# Fitting a minibinder to an iron dependent repressor

A cysteine sits among acidic side chains on a helical surface of our target, the iron dependent repressor from Methanomicrobiales. Facing it is a minibinder of 63 residues and three helices.

Target sequence: MRRKTTEEYIEIICLLERQEGRAQTGRIAEAIDVKPPSVTEMLRKLEQEGLIVYESYAGATLTPAGEEMARDLQRRHRTFADLLELLGVEGETAETDACQFEHHVSPETLERLRLFLEFLSESPDGQRCLAAFEEFQRHE

Starting binder: QPEFDLSERSRKMHEENYKEVKKLVEKSGDPSKANEAIKEVTKKKPPRLRVQQILFYRNKEAQ

Modelled complex:
Amino acid sequence: MRRKTTEEYIEIICLLERQEGRAQTGRIAEAIDVKPPSVTEMLRKLEQEGLIVYESYAGATLTPAGEEMARDLQRRHRTFADLLELLGVEGETAETDACQFEHHVSPETLERLRLFLEFLSESPDGQRCLAAFEEFQRHE
Amino acid sequence: QPEFDLSERSRKMHEENYKEVKKLVEKSGDPSKANEAIKEVTKKKPPRLRVQQILFYRNKEAQ
Repeated sequence: MRRKTTEEYIEIICLLERQEGRAQTGRIAEAIDVKPPSVTEMLRKLEQEGLIVYESYAGATLTPAGEEMARDLQRRHRTFADLLELLGVEGETAETDACQFEHHVSPETLERLRLFLEFLSESPDGQRCLAAFEEFQRHE
Repeated sequence: QPEFDLSERSRKMHEENYKEVKKLVEKSGDPSKANEAIKEVTKKKPPRLRVQQILFYRNKEAQ
């Protein structure tokens, strides 16, 4: 099973659990437009991997391992979306593209991007760099 | 009511989508069509964004 599919389910389960207490199979199926048997099959696989606790009529909640994965995905998303917006990407595009990037980045790359984002947003040299980039864009 | 933890850019996106969904639901005359309208508005978006829109809509309507 692909990393992206696993991570998408974990994110969805996290969202539903936080808002509704548990991620019901029917809610997952309706929200992501897949058939309930496909959702059930995936939930059992995620349970076998130790990422969720699943009860057939009660739905799913994250284990501590699943929560760690969800938290890591949220950090990845925020880093990409913040960076894209800082570079001038429109907010909806930044959110949409960040949802794609978050599943395909290594920890090393992410840490360097996070540091670069901090440099650009928090340091005087980074702020001057952004101003120079804006001027550069006007001449393209 | 539970607060919906969104970044400012996400909030703006979901608010704009909410307006479009409301327009579709009003045109249909059937409030039970909200999830179908959300699916249409978010049909080219990653599933996570669609789920977030469903939760955003529910919370907005509860207010």

All structures and outcomes here come from computation, and none has been measured. Each mutant is built on the best design so far and compared with it, and its changes are kept only if it comes out ahead.

## Mutant 1: V51L

Val51, in binder helix 3, rests against the target's Ile12, Leu15, Leu16 and Ala31. What does one more carbon do?

Prediction: The mutant comes out ahead, and V51L is kept. Leucine meets the same four residues and probably fills this hydrophobic patch more fully. Binder Pro2 also gains contacts.

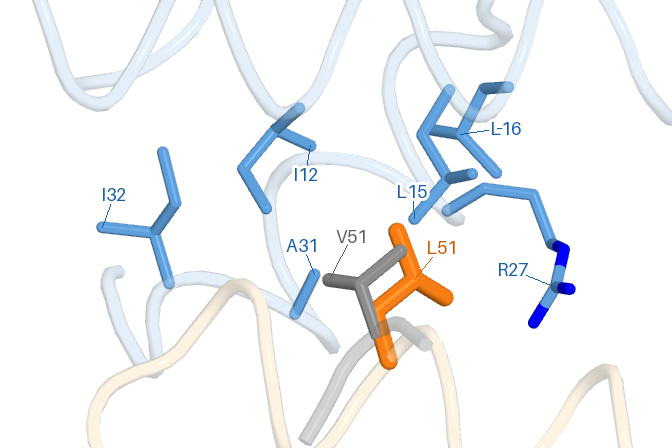
V51L beside target Ile12, Leu15, Leu16 and Ala31, with the old side chain gray, the new one orange and target residues blue. In every panel, a dashed line is a polar contact in that particular model; only those that persist from model to model count as bonds in the text.

## Mutant 2: E3R/S10K

The binder's loop residue Glu3 forms a salt bridge with target Arg18 and a backbone hydrogen bond to Gln74. Ser10, in helix 1, touches target Glu95. How do two positive charges fare?

Prediction: They come out behind. Lys10 pairs with Glu95, but the binder shifts and Arg3 only grazes target Glu85 and Leu86. Losing the Arg18 pairing may outweigh the gain.

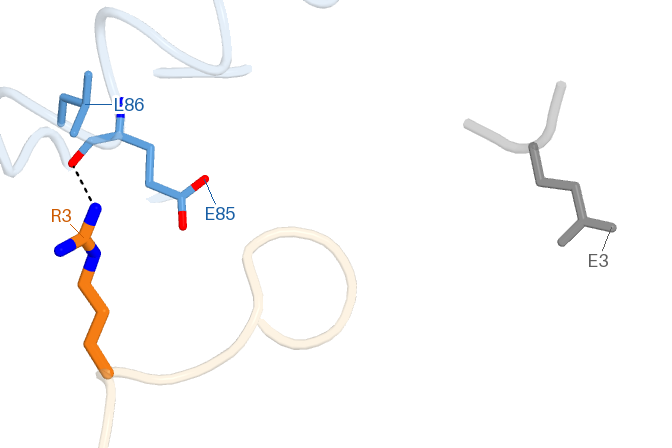
E3R near target Glu85 and Leu86, with the old binder laid onto the new pose.

## Mutant 3: F4L/S10Q

Phe4, in the same binder loop, lies against target Glu11, Cys14 and Gln74, while Ser10 touches target Glu95. What happens with leucine and glutamine?

Prediction: This pair comes out ahead and is carried forward. Leu4 and binder Pro2 move to target Gln19, and Gln10 hydrogen bonds to Glu95. Either the resettled loop or glutamine's longer reach could be responsible.

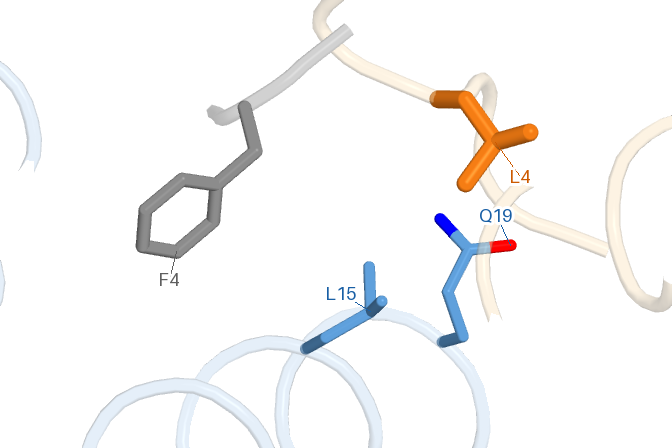
F4L near target Leu15 and Gln19, with the old binder laid onto the new pose.

## Mutant 4: R9N/L49N

Arg9, in binder helix 1, forms salt bridges with target Asp82, Glu85 and Glu95. Leu49, in helix 3, covers target Glu95 and Cys99. Can asparagine serve at both?

Prediction: The mutant falls behind. Asn9 hydrogen bonds to Glu85, while Asn49 hardly reaches Cys99. The cost could lie in lost charge pairing, lost hydrophobic packing or both.

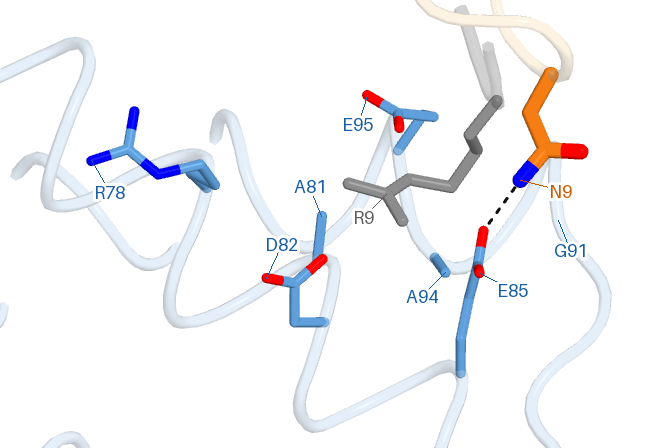
R9N facing target Asp82, Glu85 and Glu95.

## Mutant 5: M13K/L51I

Met13, in binder helix 1, lies along target Glu92 and Glu95, and binder Leu51 occupies the hydrophobic patch. What follows from adding a charge and moving a branch?

Prediction: The design comes out far behind. Lys13 pairs with Glu92 but leaves Glu95, and Ile51 loses target Leu15. Poorer packing at either position may explain the drop.

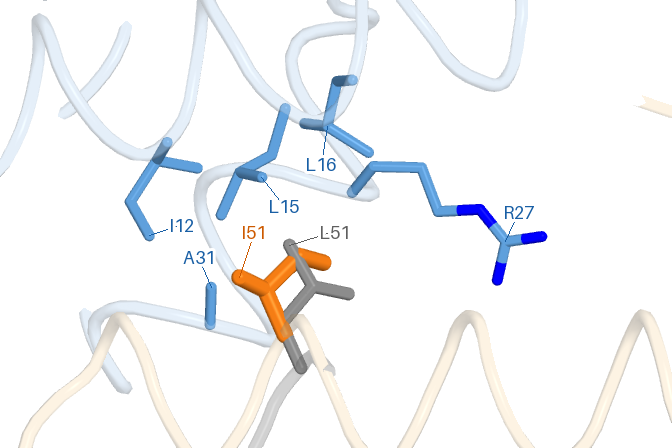
L51I among target Ile12, Leu15, Leu16 and Ala31.

## Mutant 6: E16K/R48I

Glu16, in binder helix 1, sits near the like-charged target Glu90. Arg48, in helix 3, pairs with target Glu11 and Glu102 and hydrogen bonds to His77. What if one charge is reversed and the other removed?

Prediction: The mutant moves ahead, and both changes stay. Lys16 forms a salt bridge with target Glu92, and Ile48 nestles against target Glu11, Ile12 and Leu15. Relieved repulsion and broader hydrophobic contact are both plausible causes.

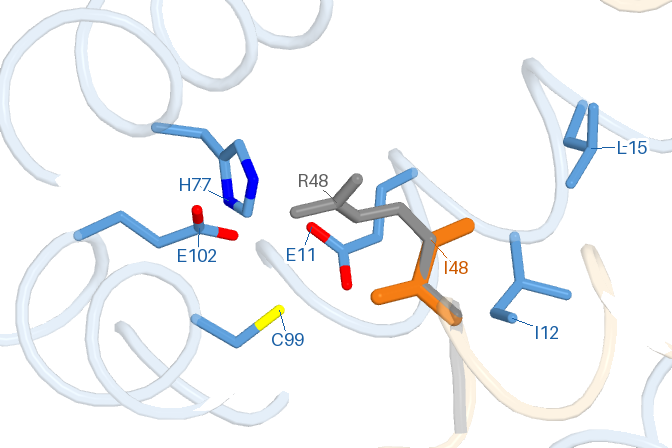
R48I with target Glu11, Ile12, Leu15, His77 and Glu102.

## Mutant 7: N59F

Asn59, late in binder helix 3, just brushes target Gln19. How does an aromatic ring do here?

Prediction: It lands far behind. The binder can no longer be placed reliably on the target, so contacts cannot explain the result.

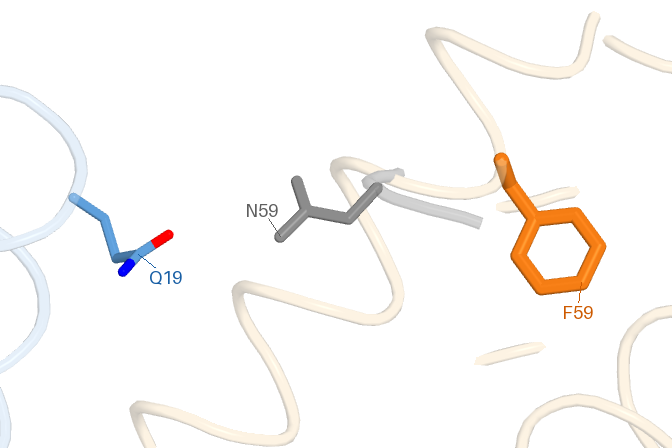
N59F near target Gln19, with the mutant laid onto the earlier design's pose.

## Mutant 8: P46Y/I48H

Pro46, in the binder loop before helix 3, touches target Cys99, while Ile48 meets target Glu11, Ile12 and Leu15. Do rings that can hydrogen bond suit these places?

Prediction: Together they come out behind. Tyr46 hydrogen bonds to target Gln100 and His48 to Glu11, but His48 lacks the Ile12 and Leu15 contacts. The new bonds may not repay that loss, or the loop may need proline's stiffness.

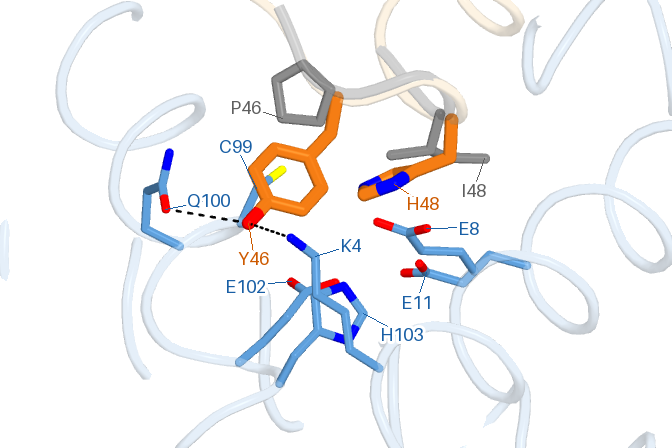
P46Y/I48H with target Glu11, Cys99, Gln100 and His103.

## Mutant 9: K45L

The binder's loop residue Lys45 forms a salt bridge with target Glu92. Does its charge matter?

Prediction: The mutant comes out about level and is not kept. Leu45 still touches Glu92, though binder Lys16 also loses its bridge there. New packing by binder Pro46 and Leu49 on target Thr96 may compensate.

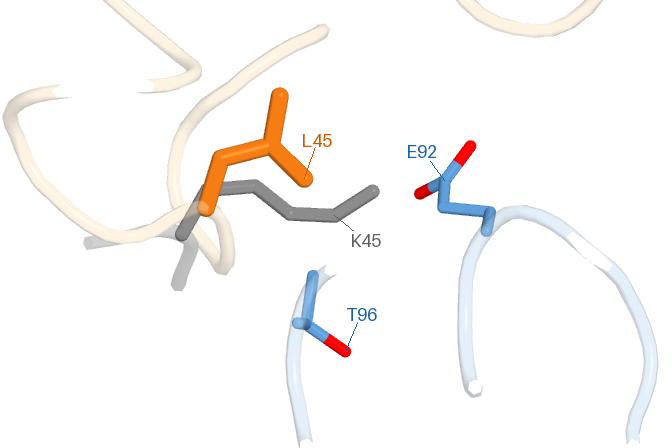
K45L beside target Glu92 and Thr96.

## Mutant 10: M13Q/I48F

Binder Met13 spans target Glu92 and Glu95, and binder Ile48 adjoins the hydrophobic patch. What do an amide and a phenyl ring bring?

Prediction: They put the design behind. Gln13 loses Glu95, whereas Phe48 keeps isoleucine's partners. The lost contact or an awkward fit of the ring could be at fault.

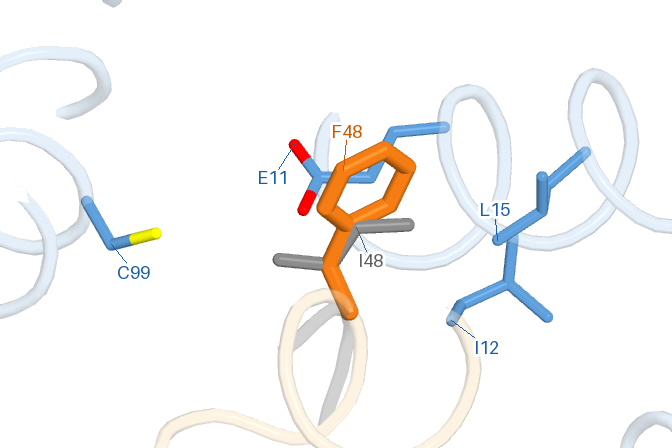
I48F against target Glu11, Ile12 and Leu15.

## Mutant 11: R9N

Binder Arg9 still pairs with target Asp82, Glu85 and Glu95. What does asparagine do on its own?

Prediction: The result is about even, so Arg9 stays. Hydrogen bonds from Asn9 to Glu85 and binder Ser7 to Glu95 may offset the missing bridges. This points to L49N as the liability in mutant 4, although the background differs.

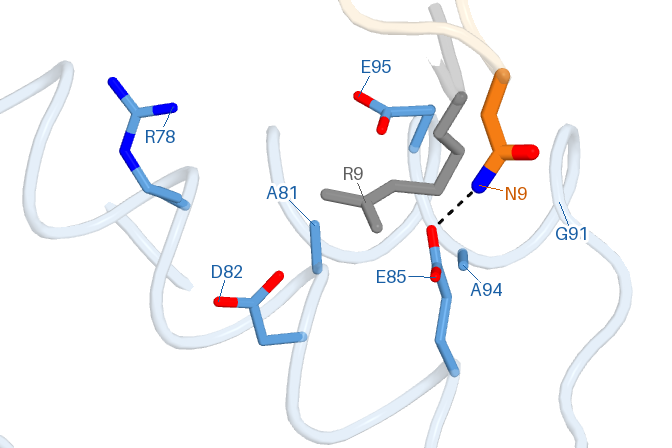
R9N with target Glu85, Gly91 and Glu95.

## Mutant 12: N35D/K45L

Asn35, in binder helix 2, skims target Glu30, and binder Lys45 pairs with target Glu92. What does an added acid do alongside K45L?

Prediction: The design stays roughly level, and neither change is kept. Leu45 behaves as before, and Asp35 makes no lasting contact, suggesting that it lies outside the working interface.

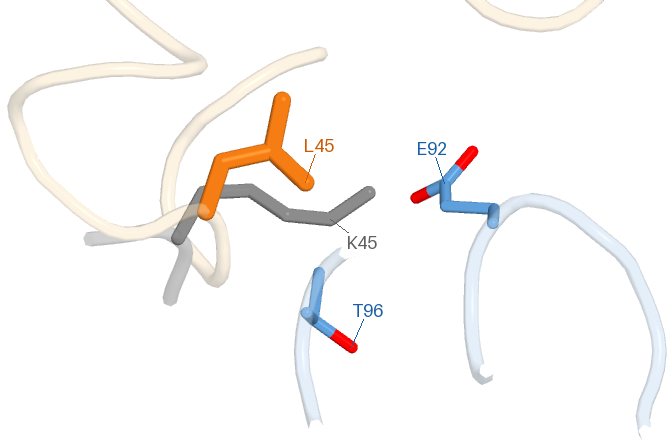
K45L next to target Glu92 and Thr96.

## Mutant 13: L4K

Binder Leu4 leans on target Gln19. Can lysine take its place?

Prediction: Lysine comes out behind. It finds no steady partner, probably because its charged tip prefers water to the surface leucine covered.

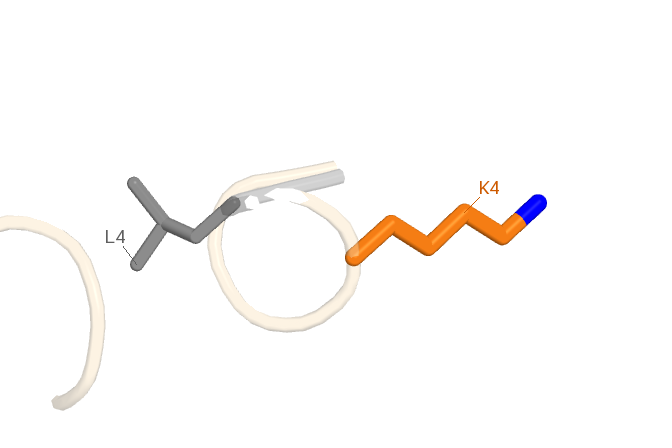
L4K, with the old binder laid onto the new pose and no target residue near enough to draw.

## Mutant 14: K45I/L51F

Binder Lys45 pairs with target Glu92, while binder Leu51 sits on target Ile12, Leu15 and Leu16. How is more hydrophobic bulk received?

Prediction: The mutant ends up behind. Ile45 still touches Glu92, and Phe51 reaches target Arg27 and Glu30, but both it and binder Ile48 lose Leu15. Since position 45 tolerates leucine, the ring is the likelier cause.

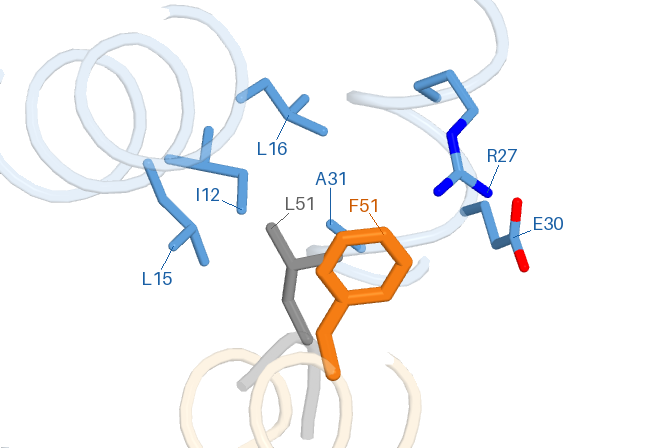
L51F among target Ile12, Leu15, Leu16, Arg27 and Glu30.

## Mutant 15: R58G

Arg58, in binder helix 3, pairs with target Glu20 but lies near target Arg27. What if its side chain goes?

Prediction: The two designs finish about even, and Arg58 remains. Gly58 has no stable contact, so attraction and repulsion may have roughly cancelled.

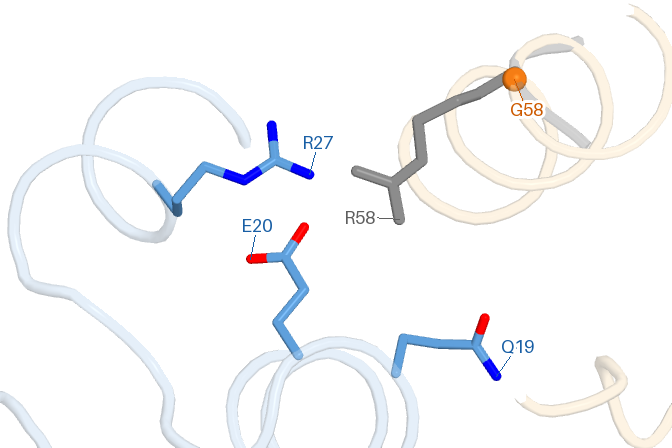
R58G near target Gln19, Glu20 and Arg27.

## Mutant 16: M13H/P47W

Binder Met13 contacts target Glu92 and Glu95, and Pro47, at the start of helix 3, touches target Ile32. How do two aromatic side chains fare?

Prediction: They come out far behind. Trp47 adds target Glu8, Tyr9 and Ile12, but His13 loses Glu95, and binder Arg50 loses its hydrogen bond to the backbone of target Ala31. Either change may disturb the fit.

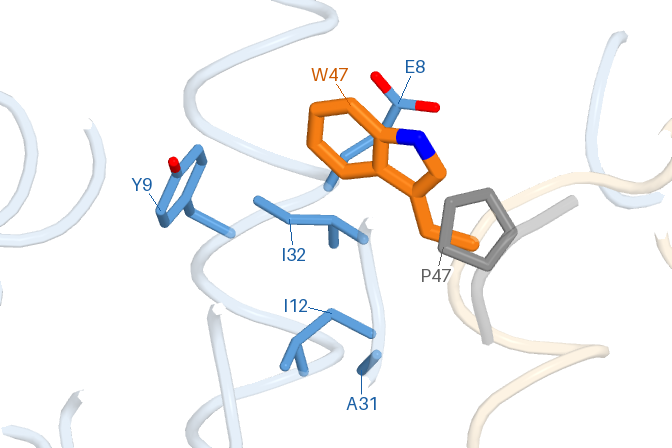
P47W with target Glu8, Tyr9, Ile12 and Ile32.

## Mutant 17: L4A/R9H

Binder Leu4 touches target Gln19, and binder Arg9 bridges to target Asp82, Glu85 and Glu95. What does shortening both do?

Prediction: The design drops far behind. Ala4 loses Gln19, and His9 stays in contact without salt bridges. Earlier single changes cast suspicion on L4A, though histidine may add its own cost.

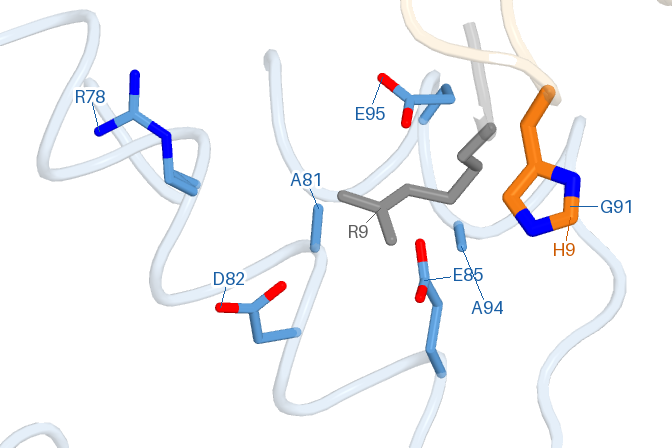
R9H facing target Glu85, Gly91 and Glu95.

## Mutant 18: R9A

Besides its salt bridges, binder Arg9 packs against target Ala81, Gly91 and Glu95. What happens with only a methyl group?

Prediction: Alanine comes out about level and is not adopted. It keeps Gly91 and Glu95, and new polar contacts elsewhere, including binder Lys39 with target Asp33, may make up the difference.

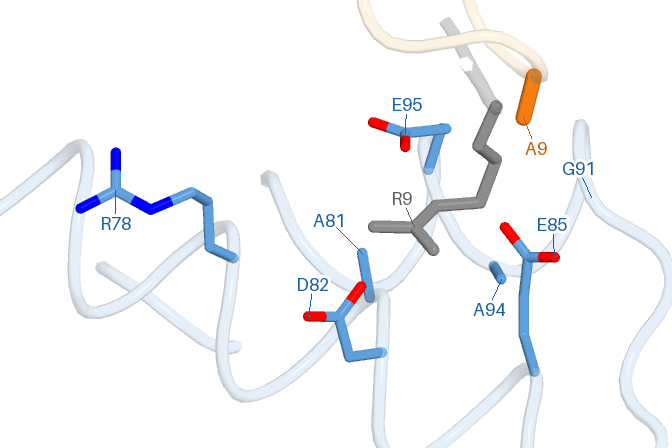
R9A with target Ala81, Gly91 and Glu95.

## What this target wants

The best design overall is mutant 6, which carries F4L/S10Q/E16K/R48I/V51L and comes out far ahead of the start in the prediction, with a confidently modelled interface.

Final binder: QPELDLSERQRKMHEKNYKEVKKLVEKSGDPSKANEAIKEVTKKKPPILRLQQILFYRNKEAQ

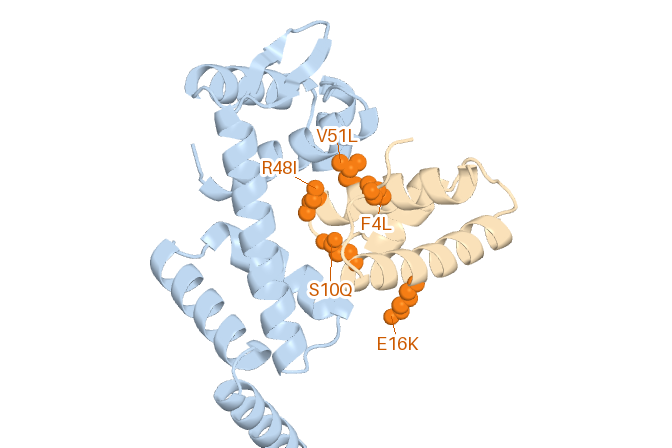
The final complex, with the target pale blue, the binder pale orange and side chains that differ from the start as orange spheres.

The predictions favor medium-sized aliphatic side chains on binder helix 3: Leu51 and Ile48 over the target's Ile12 and Leu15, and Leu49 on its Cys99. They also favor binder Leu4 against target Gln19. The evidence is most direct at positions 51 and 4, where single changes alter the outcome.

Opposite target Glu92 and Glu95, the favored design offers Gln10 for hydrogen bonding, Met13 for packing and Lys16 for charge pairing, though none is tested alone. Salt bridges from binder positions 9, 45 and 58 each appear dispensable.

The predictions argue against lysine at binder position 4 and phenylalanine at 59. Less certainly, because the changes come in pairs, they disfavor replacing Met13, making position 49 polar, or placing aromatic rings at 46, 47, 48 or 51, even where a ring touches more of the target.